Engineer: What surface does this minibinder cover on the DUF1667 domain-containing protein from Thomasclavelia ramosa?

Target: MNDMEVIKLTCINCPLGCALEVRYIDEEYVVTGNRCIRGKKYALAEISNPTRILTTTIRVKNSPYMLSVKSNGGIAKDKIFECIQILKEIEVQAPISMNEIIVANILDSGIDIVATKSIGGDELYG

Starting binder: MDREEVIDYLAEQFNEFAEENGPGSEKADKAYDAFIDAVVKVLEEDEEEFLEAMAEEFVEALS

Predicted starting complex, target first:
Amino acid sequence: MNDMEVIKLTCINCPLGCALEVRYIDEEYVVTGNRCIRGKKYALAEISNPTRILTTTIRVKNSPYMLSVKSNGGIAKDKIFECIQILKEIEVQAPISMNEIIVANILDSGIDIVATKSIGGDELYG
Amino acid sequence: MDREEVIDYLAEQFNEFAEENGPGSEKADKAYDAFIDAVVKVLEEDEEEFLEAMAEEFVEALS
């Protein structure tokens, strides 16, 4: 008989939230039910490594202004550096609309980087 | 200040510096690299009590 208690977590990486199950067996955490992105890693990280909303700025071509962007979901803390390295090499061209996707599915995370401000073409150097 | 507020402050300080020194200038490029490094540190820091001091270090590096 192995009717063990199952600890259920809701994965934050999809709109409906995948139902994850965590069991503590023989001094190990065992995760099942994962089907979003790496649900096992999410479950284990939730107890040890948090996620962050990534907020930064991106260069705008021919402008003194930077474009404010943010992720539309939590990105694993251990992937933040890689995301930043990708974003720092990007240069966007105005006009840019608020909520426009700048980078879709960054690092195959299912998370998009979106603009949090609009920049019109008239905000460039002449 | 929370993490987003600190990052907004960093961005404001960088933008003012770049506007004063010319976007695309060598000074603005170096300041952008420093800004990116500061953002990474703020996002990786677990203790929010240190975030303001990290922002002050960035501002002093612009000097």

Analyst: It covers the target's strand from Thr55 to Ile58, the flanking loops from Arg52 to Met66, and a helical face from Lys77 to Lys88. All structures and binding effects here are model predictions, not experimental findings.

Engineer: Summarise the predicted consequence of Arg3Leu and Asn15Gln, both in the binder's first helix.

Analyst: Reduced binding. Arg3 lay against the target's like-charged Arg52, and Asn15 grazed its Met66. The variant cannot be placed reliably, so the cause is unclear.

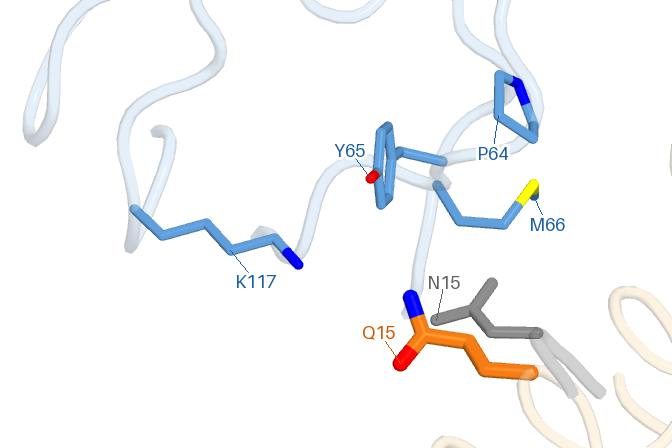
Asn15Gln near target Pro64, Tyr65 and Met66, with the old side chain gray, the new one orange and target residues blue. The close-ups each come from a single predicted structure, whose polar contacts are dashed; only those that persist from model to model count as bonds in the text.

Engineer: True or false: Asn15Glu with Glu44Leu weakens predicted binding.

Analyst: False, it strengthens, making this the running best. Glu15 rests against target Met66 and hydrogen-bonds to its backbone. In the second helix, Leu44 keeps the backbone bond to target Lys77 and adds contact with Lys77 and Ile80, plausibly suiting their nonpolar carbons. Either edit could be responsible.

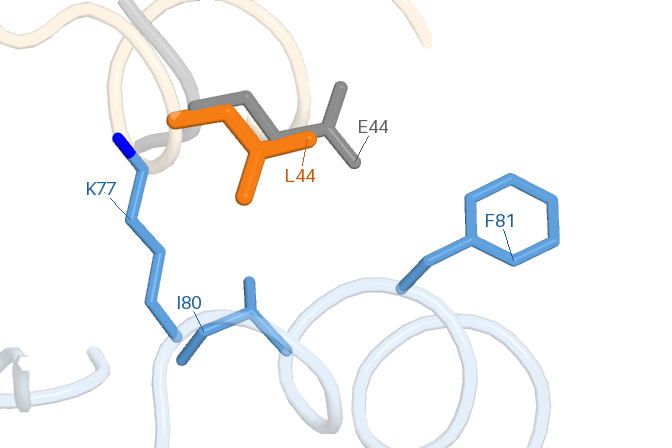
Glu44Leu beside target Lys77, Ile80 and Phe81.

Engineer: Sort Phe35Gln, Leu43Ile and Leu44Arg, together in the second helix: stronger, weaker or no change?

Analyst: Weaker, by prediction. Gln35 hardly reaches target Thr57, Ile43 trades target Ile84 for Arg52, and Arg44 stops nestling against Lys77 and Ile80. Lost nonpolar contact may outweigh the salt bridges gained elsewhere.

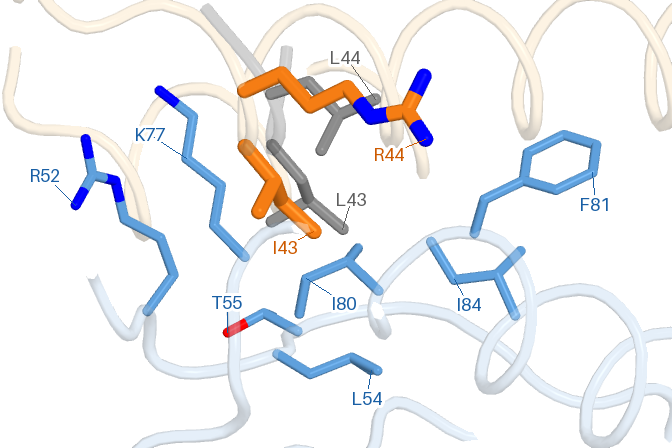
Leu43Ile and Leu44Arg among target Arg52, Leu54, Lys77, Ile80 and Ile84.

Engineer: Do Gly24Asn and Ile36Met bring stronger predicted binding than the running best?

Analyst: Yes, and both carry forward. In the binder's loop, Asn24 hydrogen-bonds to target Asn62, where glycine offered no contact. In the second helix, Ile36 touched only target Lys88, while the longer, flexible methionine also reaches Ile84 and Leu87. Their shares cannot be separated.

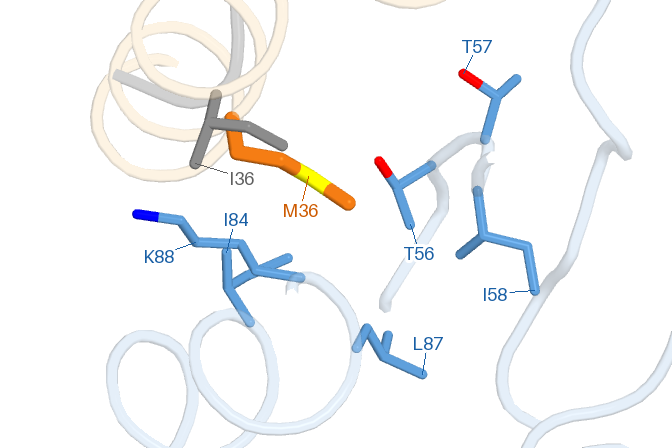
Ile36Met beside target Ile84, Leu87 and Lys88.

Engineer: What is the predicted consequence of Ala11Lys, Asp29Gln and Leu43His?

Analyst: Essentially unaltered binding, so the running best stays. Lys11 extends from target Thr57 to Met66, and His43 keeps leucine's contacts while hydrogen-bonding to the target's Thr55 backbone. Gln29 gives up the salt bridge to target Arg59. Gains and losses may cancel.

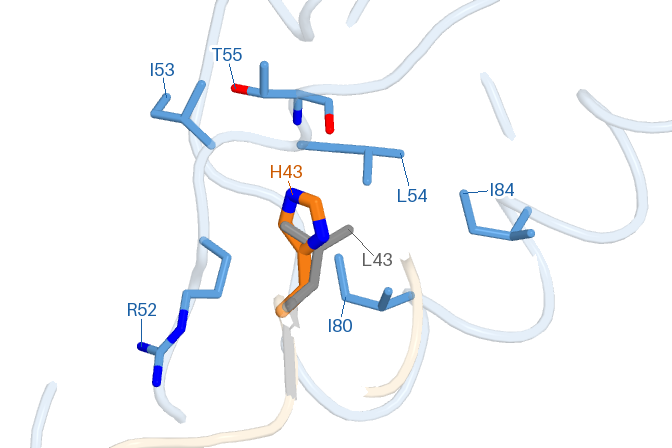
Leu43His beside target Arg52, Leu54, Thr55 and Ile80.

Engineer: True or false: Glu19Phe, Ala28Trp and Phe35Ile make a weaker binder.

Analyst: True, much weaker in the prediction. Trp28 gains contact with target Arg59, but Phe19, in the first helix, loses the hydrogen bond to target Tyr65 and only skims Pro64. Ile35 may be too short to reach target Thr57 and Met66 as phenylalanine did.

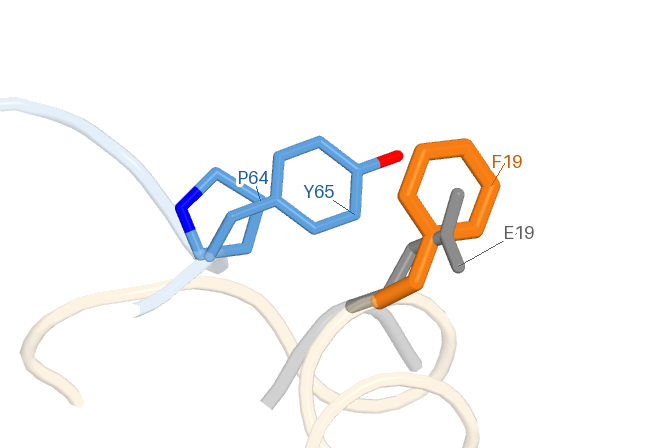
Glu19Phe beside target Pro64 and Tyr65.

Engineer: Where do Glu15Ser, Glu19Lys and Val40Ile fall: stronger, weaker or no change?

Analyst: No real change is predicted, and they are not kept. Ile40, in the second helix, covers target Phe81 and Ile84 as valine did. Ser15 and Lys19 let go of the target's Pro64 to Met66 loop, suggesting that the glutamates' contacts are dispensable here.

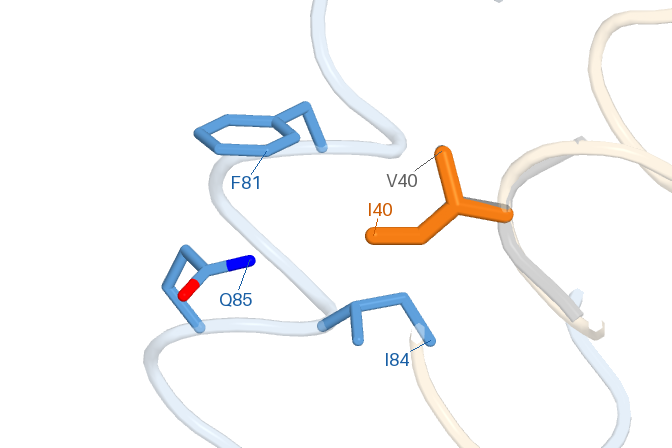
Val40Ile near target Phe81, Ile84 and Gln85, with the old binder laid onto the new pose.

Engineer: Do Tyr32Trp and Leu43Asp strengthen binding?

Analyst: No, predicted binding weakens sharply. Trp32, in the second helix, stays against target Arg59 and Met66, adding Ile58 and a bond to the Lys88 backbone. Asp43 loses the backbone bond to target Arg52 and the snug fit with Leu54 and Ile80. A charge probably suits that greasy spot poorly, though tryptophan's bulk may also matter.

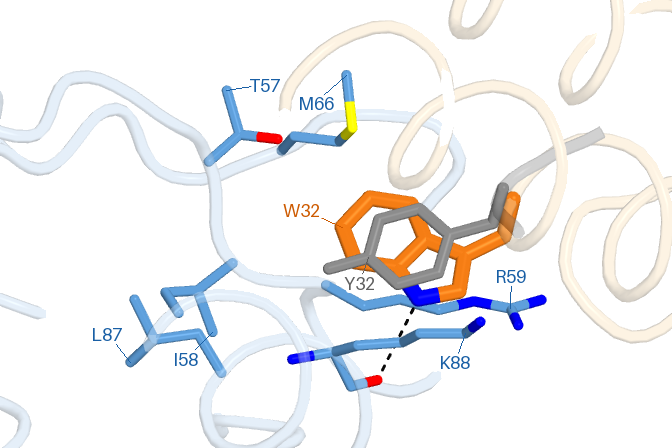
Tyr32Trp among target Ile58, Arg59, Met66 and Lys88.

Engineer: Summarise the prediction for Phe14Tyr, Tyr32Phe, Ala38His and Ala55Met.

Analyst: Enhanced binding, and a new running best. In the first helix, Tyr14 stays against target Met66, and its hydroxyl allows a hydrogen bond to Arg59. Phe32 keeps tyrosine's contacts with target Arg59, Met66 and Lys88. The binder's His38 and Met55 stay clear of the interface. The added bond is a plausible cause, but is not isolated.

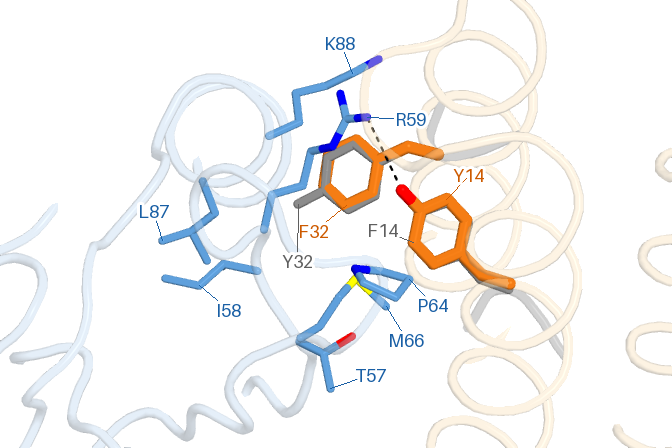
Tyr32Phe and Phe14Tyr near target Arg59, Met66 and Lys88.

Engineer: True or false: Asp8Gly, Leu10Met and Glu45Ser weaken predicted binding.

Analyst: False, it strengthens, and these edits join the running best. Binder positions 8 and 10, in the first helix, make no lasting contact before or after. In the loop following the second helix, Ser45 forms a backbone hydrogen bond to target Arg52, which glutamate only brushed. The contacts explain little beyond that.

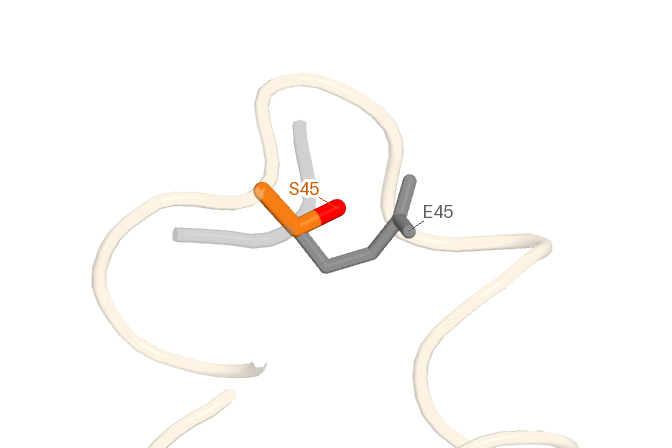
Glu45Ser, with no target residue close enough to be drawn.

Engineer: Sort Glu4Leu, Glu15Phe, Val39Ile and Asp46Tyr as stronger, weaker or no change.

Analyst: Far weaker, as modelled, and the binder shifts. Leu4 leaves target Thr55, Phe15 touches Met66 without the backbone bond, and Ile39 remains as marginal as valine. In the loop, uncharged Tyr46 forfeits aspartate's salt bridges to target Arg52 and Lys77, a likely cost.

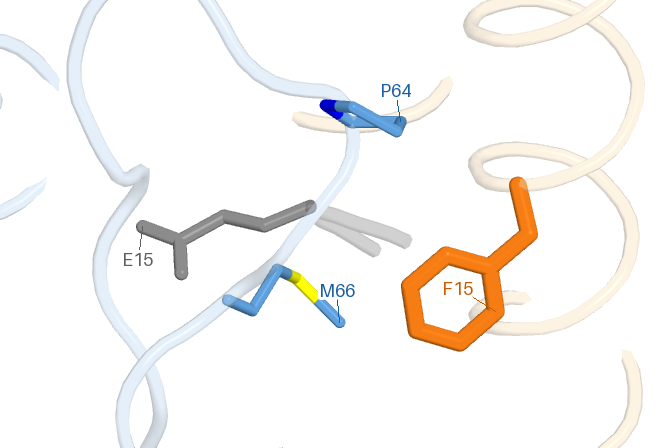
Glu15Phe near target Pro64 and Met66, with the old binder laid onto the new pose.

Engineer: Do Tyr14Phe, Ala18Val, Asp33Lys and Asp37Asn improve on the running best?

Analyst: No, computed binding falls steeply. Phe14 cannot hydrogen-bond to target Arg59, while Val18 meets Pro64 as alanine did. In the second helix, Lys33 loses the salt bridge to target Lys88, and Asn37 loses a faint contact with it. Swapping acid for base near that lysine probably hurts.

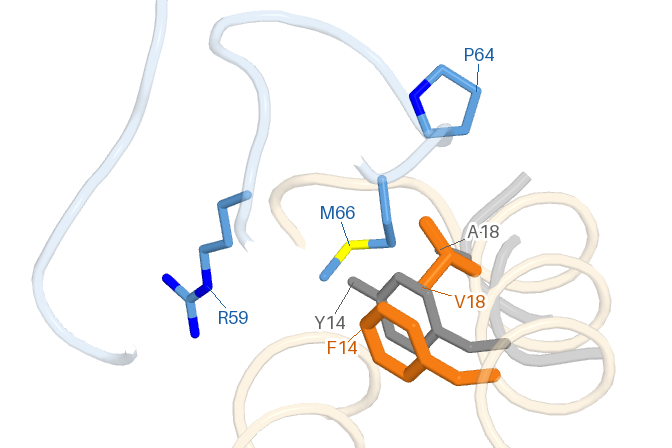
Tyr14Phe and Ala18Val near target Arg59, Pro64 and Met66.

Engineer: What is predicted for Glu4Lys, Ile7Ser and Met36Arg?

Analyst: Greatly reduced binding, with no trustworthy placement of the binder. Glu4 and, loosely, Ile7 lay by target Thr55, and Met36 against Ile84, Leu87 and Lys88. Arginine would bring positive charge to a greasy patch beside a lysine, but that explanation is conjecture.

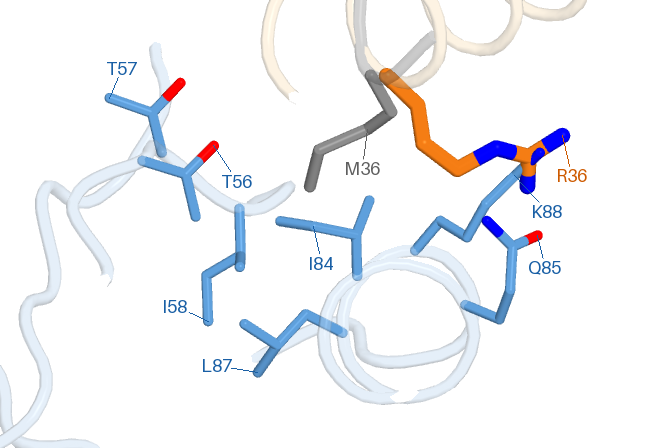
Met36Arg near target Ile84, Leu87 and Lys88, with the variant laid onto the earlier design's pose.

Engineer: True or false: Glu15Phe with Asp29Asn makes a weaker binder.

Analyst: True, far weaker by prediction. Phe15 moves from target Tyr65 and Met66 to Pro64, which the binder's Glu19 and Pro23 stop touching. Asn29 turns the salt bridge to target Arg59 into a hydrogen bond. Since variants with Ser15 or Gln29 hold level, the bulky ring may be disturbing the fit.

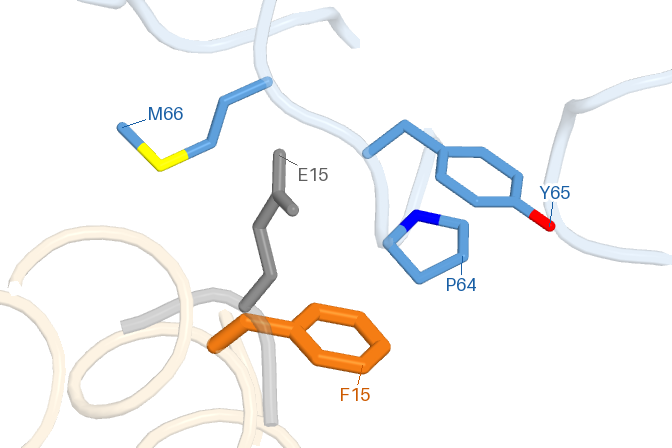
Glu15Phe beside target Pro64, Tyr65 and Met66.

Engineer: Asp37Leu, Leu44Phe and Asp46Glu: stronger, weaker or no change?

Analyst: Much weaker predicted binding. Leu37 no longer brushes target Lys88. Phe44 still meets target Lys77 and Ile80 but loses the backbone bond, and Glu46 keeps the salt bridges to Arg52 and Lys77. These modest changes hardly explain so large a drop.

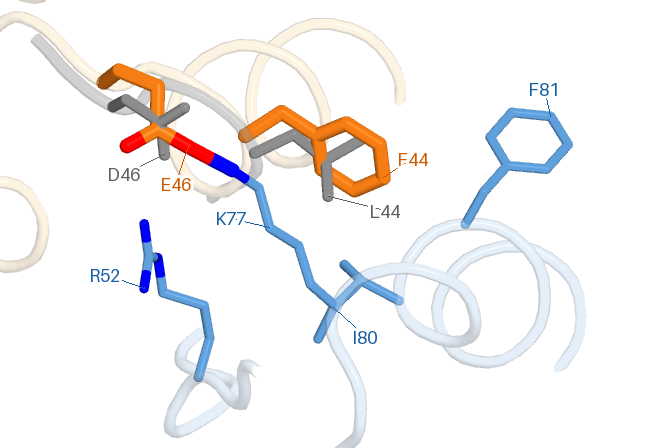
Leu44Phe and Asp46Glu near target Arg52, Lys77 and Ile80.

Engineer: Do Arg3Tyr, Glu4Ala, Pro23Ala and Leu44Tyr bring stronger binding?

Analyst: No, predicted binding weakens. Tyr3 removes the like charge near target Arg52, Ala4 scarcely reaches Thr55, and Ala23 keeps proline's contacts with Arg59, Ser63 and Pro64. Tyr44 adds hydrogen bonds to the target's Lys77 and Phe81 backbone. The contacts leave the loss largely unexplained, though alanine may loosen the binder's loop.

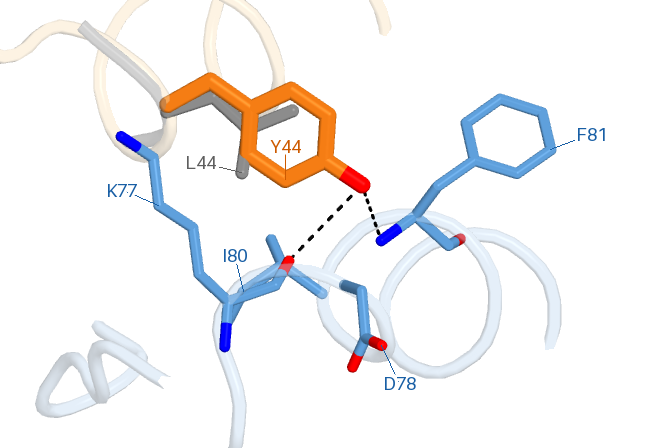
Leu44Tyr beside target Lys77, Ile80 and Phe81.

Engineer: Summarise the predicted effect of Asp29Tyr, Asp33Glu and Phe35Ala.

Analyst: Greatly reduced binding. Glu33 preserves the salt bridge to target Lys88, but Tyr29 loses the one to Arg59, and Ala35 cannot reach Met66. Every variant replacing Phe35 does worse, hinting that its ring matters, although it is never edited alone.

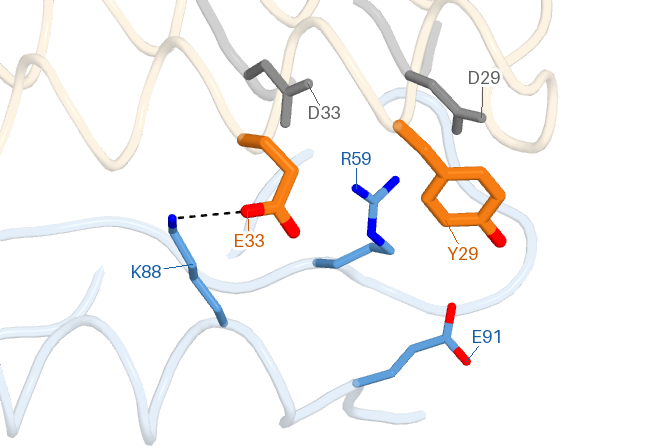
Asp29Tyr and Asp33Glu near target Arg59, Lys88 and Glu91.

Engineer: Which design comes out best overall?

Analyst: The one combining Asp8Gly, Leu10Met, Phe14Tyr, Asn15Glu, Gly24Asn, Tyr32Phe, Ile36Met, Ala38His, Glu44Leu, Glu45Ser and Ala55Met. It is predicted to bind far better than the start, with a confidently modelled interface.

Final binder: MDREEVIGYMAEQYEEFAEENGPNSEKADKAFDAFMDHVVKVLLSDEEEFLEAMMEEFVEALS

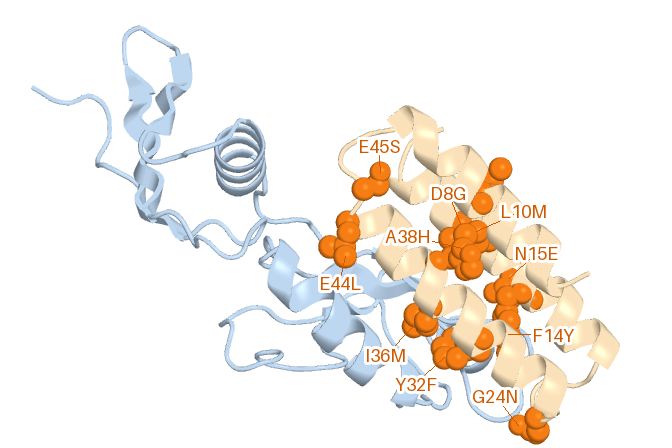
The final complex, with the target pale blue, the binder pale orange and side chains that differ from the start as orange spheres.

Engineer: What does this target want from a binder?

Analyst: The predictions favor nonpolar side chains at binder positions 36, 40, 43 and 44, covering target Leu54, Ile80, Phe81, Ile84 and Leu87, although histidine seems tolerated at 43. They favor aromatic rings at 14, 32 and 35 around target Met66. At the edges, they favor hydrogen bonds from Tyr14 to target Arg59 and Asn24 to Asn62, with acidic residues facing the target's positive charges: Asp33 for Lys88, Asp46 for Arg52 and Lys77, and, less strictly, Asp29 for Arg59.

They disfavor charge at 36, 43 or 44, lysine at 33, losing the ring at 35, and bulky aromatics at 15 or 44. Because the edits come in groups, each preference is an inference.